Designing a minibinder against Maestro heat-like repeat-containing protein family member 1

The target is Maestro heat-like repeat-containing protein family member 1 from Spirurina, possibly a single domain of it.

Target sequence: MLQTLSKLIESVYSIKPRQAEAAGLPVLWELLKTPPRSSSDPEVRDAIRHFAVTMARCLSNKTLLELSTFRISPSQKKTLQELIS

Starting binder sequence: NKILRLIKAILRALADLLEDLANDEEEGSPKDTMKILKIIIEVIEEMLKVARKERKKSKDKKEVKKLEKQLKNLLPDVKKKFRKLIKKAKKKSQ

Backbone model:
Amino acid sequence: MLQTLSKLIESVYSIKPRQAEAAGLPVLWELLKTPPRSSSDPEVRDAIRHFAVTMARCLSNKTLLELSTFRISPSQKKTLQELIS
Amino acid sequence: NKILRLIKAILRALADLLEDLANDEEEGSPKDTMKILKIIIEVIEEMLKVARKERKKSKDKKEVKKLEKQLKNLLPDVKKKFRKLIKKAKKKSQ
Repeated sequence: MLQTLSKLIESVYSIKPRQAEAAGLPVLWELLKTPPRSSSDPEVRDAIRHFAVTMARCLSNKTLLELSTFRISPSQKKTLQELIS
Repeated sequence: NKILRLIKAILRALADLLEDLANDEEEGSPKDTMKILKIIIEVIEEMLKVARKERKKSKDKKEVKKLEKQLKNLLPDVKKKFRKLIKKAKKKSQ
């Protein structure tokens, strides 16, 4: 599911970058509310990382972190920073 | 339920993307749009599998059934748009 969604975001971004951003960010914020480290399934953790990296490639790391500031907690933002580093 | 919130977020994202694709039909490349619609079908089908699995184990069966219905309702609309683009692509290829 998340791997296919990442493929979708990349495909839409190549044509409509603002629409890809608008669709992807709410999903990313929801994923970060459920800490990836709490998942025992490595495939789930890798899929969440891949999706976060996909968003960072589309927006840049700096922009993605700036947009996260009032959407997720400081702890979740640290998790995001670690995922995209 | 965290998985249900995730399904809701993805469902909204798909609905918004489908609406945007419909509005820009004349500007976009039919081949690129067809690729995107095919991936959306894949996402919807994967989400349906997740929803059915969650329905079996979740106490929120009514909410899961509602989300499953919403996903099922998107699928015919996506397939209809895909068929229209196939016809448009055939006219261009002559």

Every structure and effect described here is a model's prediction, and none has been tested experimentally.

When I7L is introduced into the starting binder, predicted binding improves. I7, on the binder's first helix, makes no steady contact with the target, whereas L7 rests against target M1. Leucine is the same size but branches farther from the backbone, which probably helps it reach the methionine and also suits a helix. This candidate becomes the reference, the best design so far, on which new replacements are made.

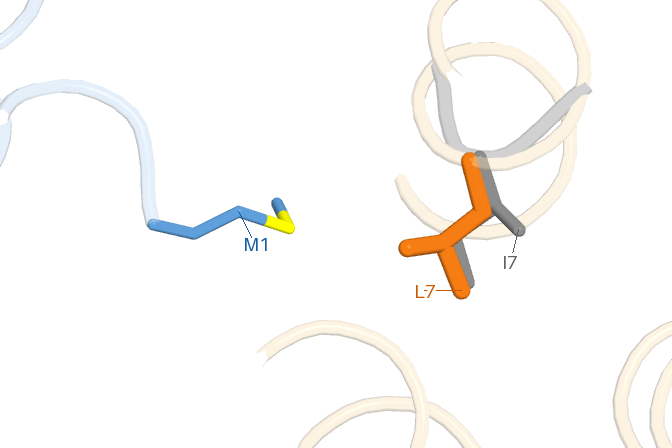
I7L beside target M1, with the old side chain in gray, the new one in orange and the target in blue. Here and below, any dashes link polar atoms that lie close in one sampled model; a bond that most other predictions lack is treated as absent in the text.

With L7F, L17Y and D32V together, the binder is predicted to be far looser than the reference. F7 still meets target M1, and V32 still meets target I15. The clearest change is on the first helix, where L17 nestles among target L8, V12, Q19 and A23, and Y17 keeps only V12 and Q19. A rigid ring with a polar tip may fit this largely nonpolar site poorly, though the three replacements cannot be separated. The reference stays.

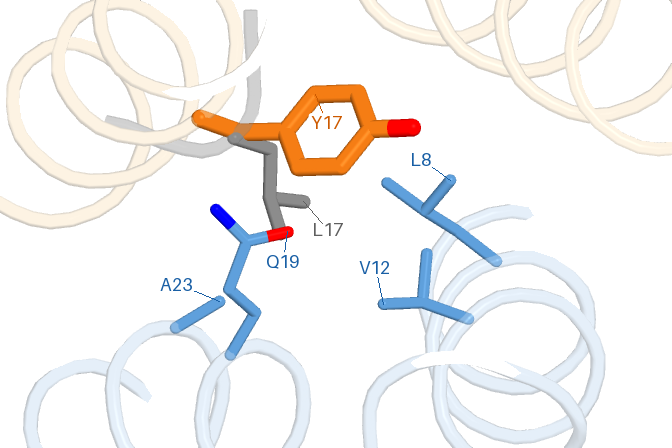
L17Y with target L8, V12, Q19 and A23.

Should L6E, E42A and M47E be made, recognition of the target is expected to continue about unaltered. The binder does shift its pose. Position 6 moves from target L31 to M1 and L2, A42 has no steady contact, and position 47 trades packing on target M1 for a hydrogen bond to T4. Binder R5 loses its salt bridge to target E30, while binder K2 gains one to target E43. The gains may offset the losses, and the candidate is not kept.

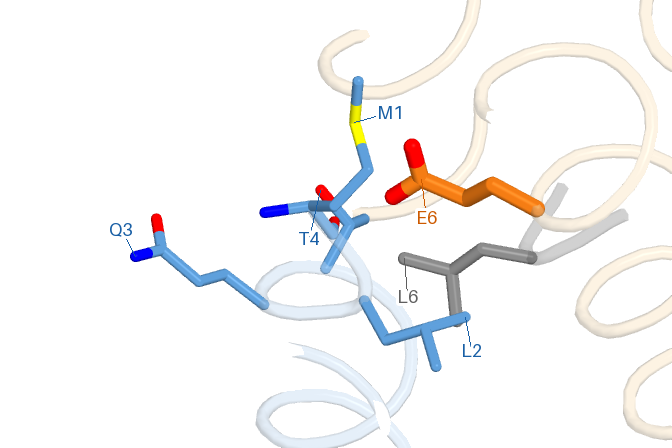
L6E with target M1, L2, Q3 and T4, the old binder overlaid on the new pose.

Modelling places the combination of I3T, L6T and E42Q above the reference. Position 3 has no steady contact in either form. L6 leans on target L31, while the smaller T6 only grazes M1, E30 and L31. On the second helix, E42 merely brushes target T4 and K7, but the uncharged Q42 settles against T4. That closer fit could help, as could exposing less greasy surface at 3 and 6, but neither is isolated. All three replacements enter the reference.

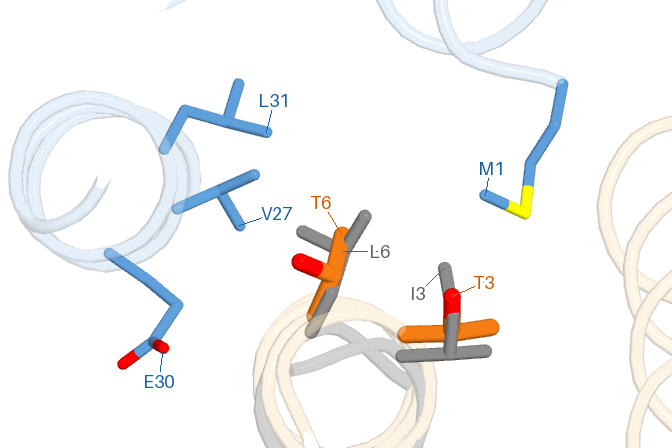
L6T and I3T with target M1, V27, E30 and L31.

Think of G28S as a neutral replacement for predicted binding. G28 lies in the loop between the binder's first two helices, with no steady target contact. Serine adds a small polar side chain that just skims target I15 and K16, apparently too lightly to matter. The reference keeps glycine.

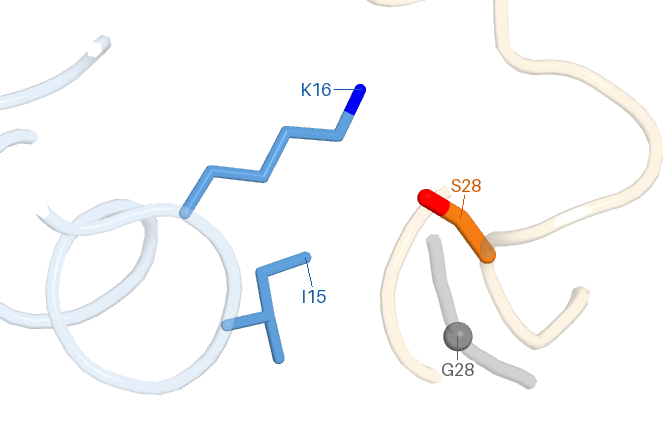
G28S with target I15 and K16.

When I39L is introduced, predicted binding is essentially unchanged. Either side chain lies against target K7 and L8 from the second helix, so this spot seems to accept both shapes. Nearby, binder V43 gains contact with target L5, and binder E46 loses its packing against target T4. The replacement is not adopted.

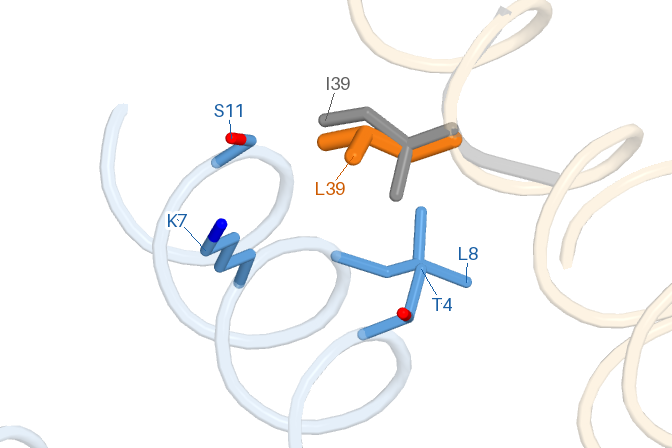
I39L with target T4, K7, L8 and S11.

The candidate carrying L11Y, V50I and Q94N is predicted to bind more loosely than the reference. Binder positions 11 and 94 have no steady target contact before or after, and I50 touches target M1 just as V50 does. The contacts do not explain the decline, and the candidate is set aside.

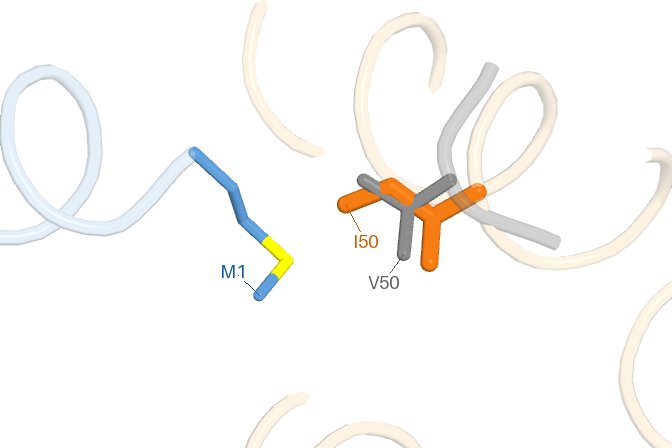
V50I beside target M1.

Should R5H, L7F and I40L be made, recognition is expected to deteriorate. Binder R5 lies along target E30 and forms a salt bridge with it, but histidine, shorter and mostly uncharged, hardly reaches it. F7 loses the contact with target M1, while L40 preserves the one with target L8. Binder K2 and D32 also let go of target T34 and I15. The losses at 5 and 7 are both plausible causes, and the reference stands.

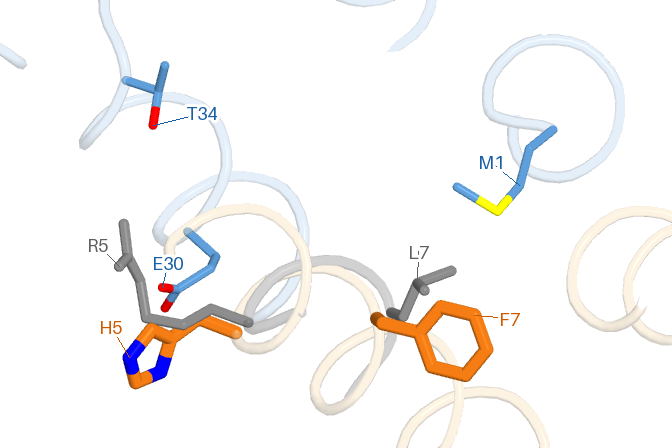
R5H and L7F with target M1, E30 and T34.

The model puts D20E, G28N and D32S, taken together, level with the reference. D20 rests on target Q19, and the longer E20 adds a hydrogen bond to it and reaches target K16. N28 grazes target I15 and K16, while S32 retains only a trace of the contact that D32 makes with I15. Either these polar positions are forgiving or the effects cancel. None is carried forward.

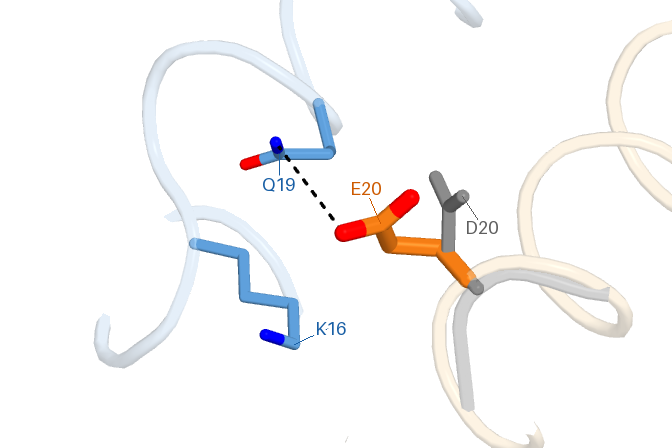
D20E with target K16 and Q19.

Think of A22I, G28S and K81V together as an upgrade to predicted binding. Neither position 22, on the first helix, nor 81, on the third, steadily touches the target before or after, and S28 only brushes target I15. The gains appear elsewhere: binder D20 forms a salt bridge with target K16, and binder L21 packs against the same lysine. Since G28S alone is neutral, the other replacements probably contribute, perhaps by adjusting how the binder's helices sit. This candidate is the new reference.

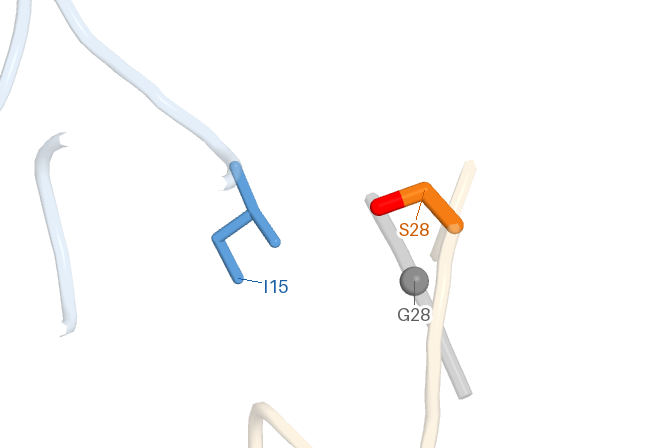
G28S beside target I15.

When R5K, I10L and D24T are introduced, predicted binding is greatly weakened. K5 keeps its charge and still touches target E30, yet the salt bridge is gone. In the binder's loop, T24 offers target K16 a hydrogen bond in place of the salt bridge from D24. L10 meets target M1, L5 and V27 as I10 does, but binder L17 loses target Q19 and A23. Losing two charge pairs may account for much of the drop, however conservative the replacements look. The reference is retained.

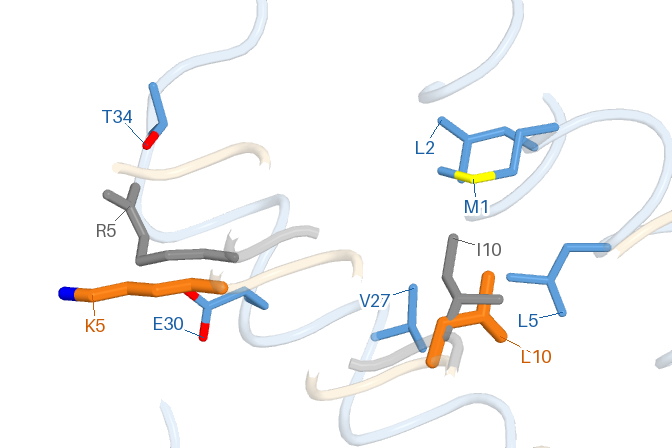
I10L and R5K with target M1, L2, L5, V27, E30 and T34.

With R5K, I10Y and K35R, the binder is likely, by the model, to be much looser. K5 again makes no salt bridge and now scarcely meets target E30. Y10 keeps the partners of I10 and adds target L2, while R35, on the second helix, turns a glancing contact with target S11 into a hydrogen bond. These additions do not rescue the candidate, which is dropped. The missing charge pair may be responsible, or tyrosine may be too bulky for this nonpolar patch.

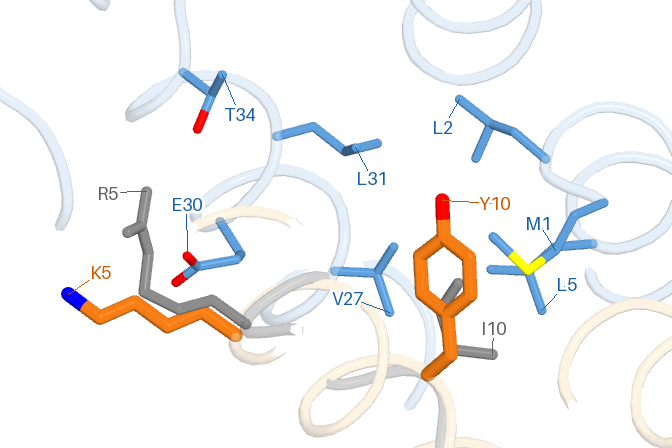
I10Y and R5K with target M1, L2, L5, V27, E30, L31 and T34.

Should A13L, L17M and I39V be made, recognition is expected to deteriorate sharply. Binder A13 faces target A23, and leucine there extends to L5 and V27 as well. M17 keeps target L8, V12 and A23 but loses Q19, while V39 holds target K7 and L8. Binder L21 and I36 lose target K16 and I15, respectively. One reading is that a larger residue at 13 props the surfaces apart, although the other replacements may share the cost. The reference is unchanged.

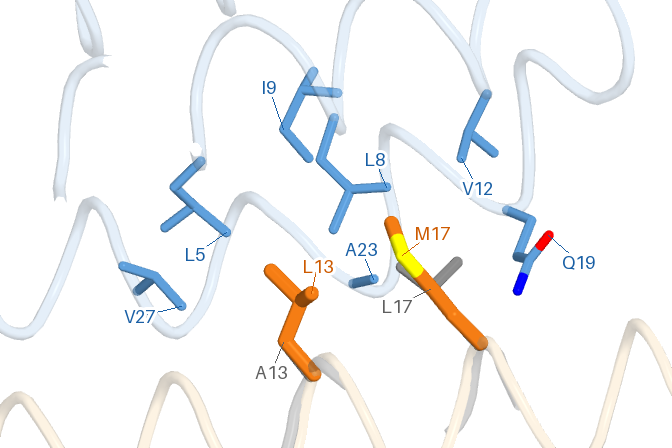
L17M and A13L with target L5, L8, I9, V12, Q19, A23 and V27.

Modelling of I39L on the current reference places it level with that design. Leucine again preserves the contacts with target K7 and L8, and binder E46 again loses its packing on target T4. Binder L21 also slips off target K16 at no evident cost. Isoleucine stays, although the two look interchangeable here.

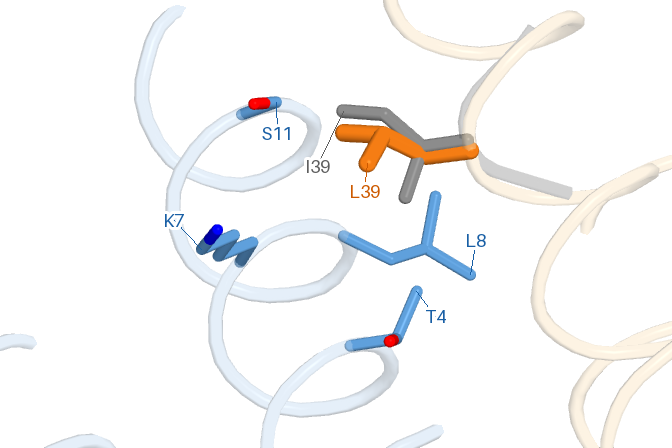
I39L with target T4, K7, L8 and S11.

Think of T6S, L17V and M47F as a downgrade to predicted binding. S6 only grazes target L31, much as T6 only grazes its neighbours, and F47 meets target M1 as M47 does. V17, however, keeps just target V12, giving up L8, Q19 and A23. Valine is probably too short for the site, and a new backbone hydrogen bond between binder D16 and target Q19 does not make up the difference. The candidate is not kept.

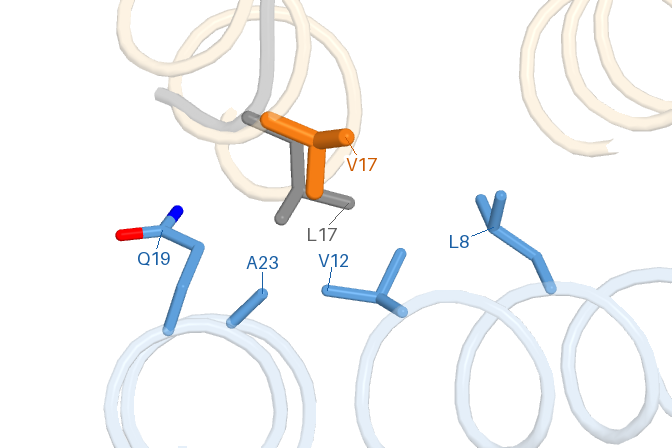
L17V with target L8, V12, Q19 and A23.

When L21K is introduced, predicted binding is severely weakened. L21, near the end of the first helix, rests against target K16, whereas K21 has no steady target contact. The pose shifts, and binder D24 and I36 lose their packing on target K16 and S11, respectively. Because the L21 contact disappears harmlessly with I39L, its loss alone is an unlikely explanation. More probably the new positive charge repels K16, or leucine is needed to support this end of the binder. Leucine is retained.

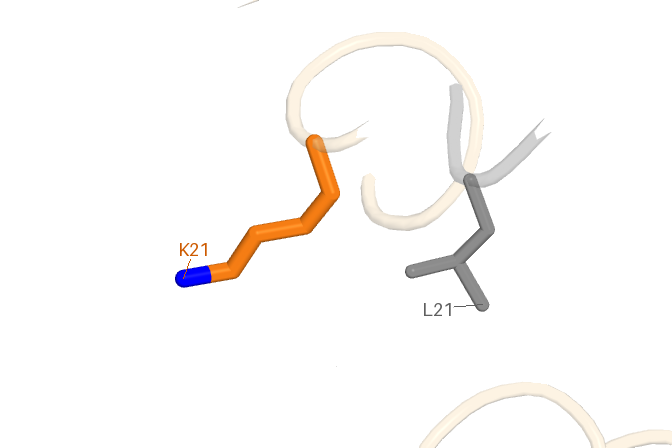
L21K with the old binder overlaid on the new pose and no target residue near enough to draw.

The candidate with L7F, I10F and E46K is predicted to be far looser than the reference. F7 loses target M1, while F10 keeps target M1, L5 and V27 and adds L2. On the second helix, E46 hydrogen bonds to the backbone of target M1 and to T4. K46 still touches both but makes neither bond, consistent with lysine being unable to accept hydrogen bonds as a carboxylate does. That loss and crowding by the rings could each contribute. The reference stands.

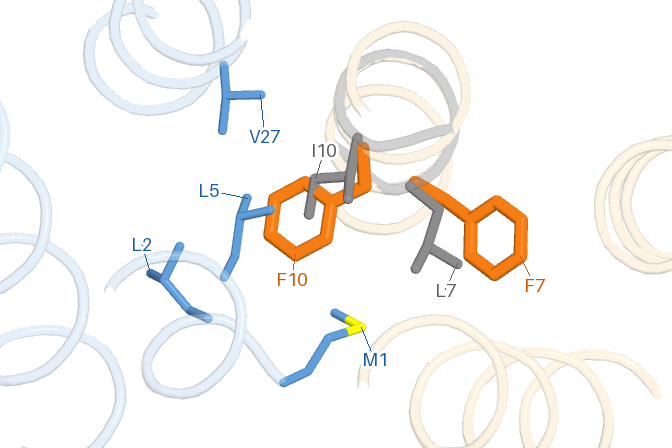
I10F and L7F with target M1, L2, L5 and V27.

Should A13I, D24S and Q42M be made, recognition is expected to deteriorate greatly. In the reference, these positions meet target A23, K16 and T4, respectively. The model cannot place this candidate reliably, so its new contacts are unknown. Crowding at 13 and a missing negative charge at 24 would fit the earlier results, but both are conjecture. The candidate is set aside.

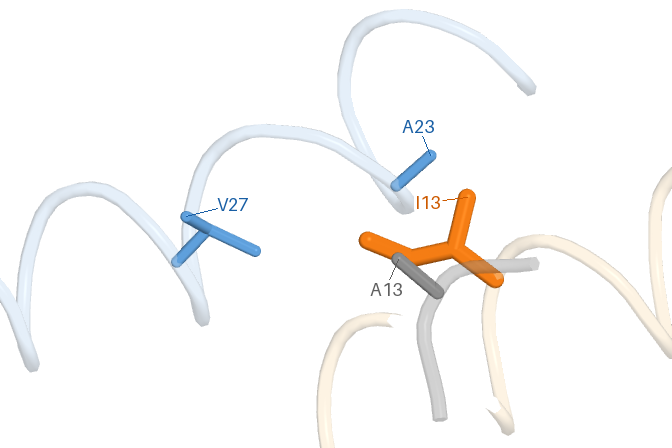
A13I with target A23 and V27.

The best design overall carries I3T, L6T, I7L, A22I, G28S, E42Q and K81V. It is predicted to bind far better than the starting binder, and its interface is modelled with confidence.

Final binder sequence: NKTLRTLKAILRALADLLEDLINDEEESSPKDTMKILKIIIQVIEEMLKVARKERKKSKDKKEVKKLEKQLKNLLPDVKKVFRKLIKKAKKKSQ

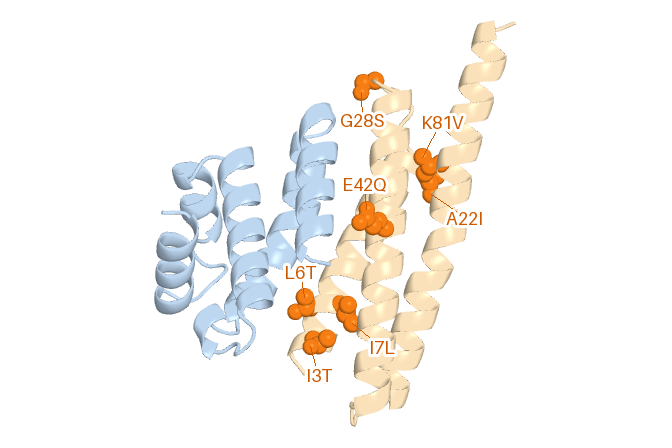
The whole final complex, with the target in pale blue, the binder in pale orange and side chains that differ from the start as orange spheres.

The predictions favor a nonpolar centre of closely fitted aliphatic side chains. On the binder's first helix, that means leucine at 7 against target M1, isoleucine at 10 against M1, L5 and V27, alanine at 13 facing A23, and leucine at 17 among L8, V12, Q19 and A23. On the second helix, binder I36, I39, I40, V43 and M47 cover the target from I15 back to M1, with leucine equally acceptable at 39.

Around that centre, the predictions favor arginine at binder position 5 for target E30, aspartates at 20 and 24 with leucine at 21 for target K16, and glutamate at 46 for hydrogen bonds to target M1 and T4, with Q42 alongside. Positions 6 and 28 appear more tolerant.

The clearest thing to avoid is lysine at 21. Aromatic rings at 7, 10 or 17, larger residues at 13, valine at 17, and replacements that remove the polar bonds at 5, 24 or 46 also accompany weaker predicted binding, though always alongside other replacements, so their individual costs remain uncertain.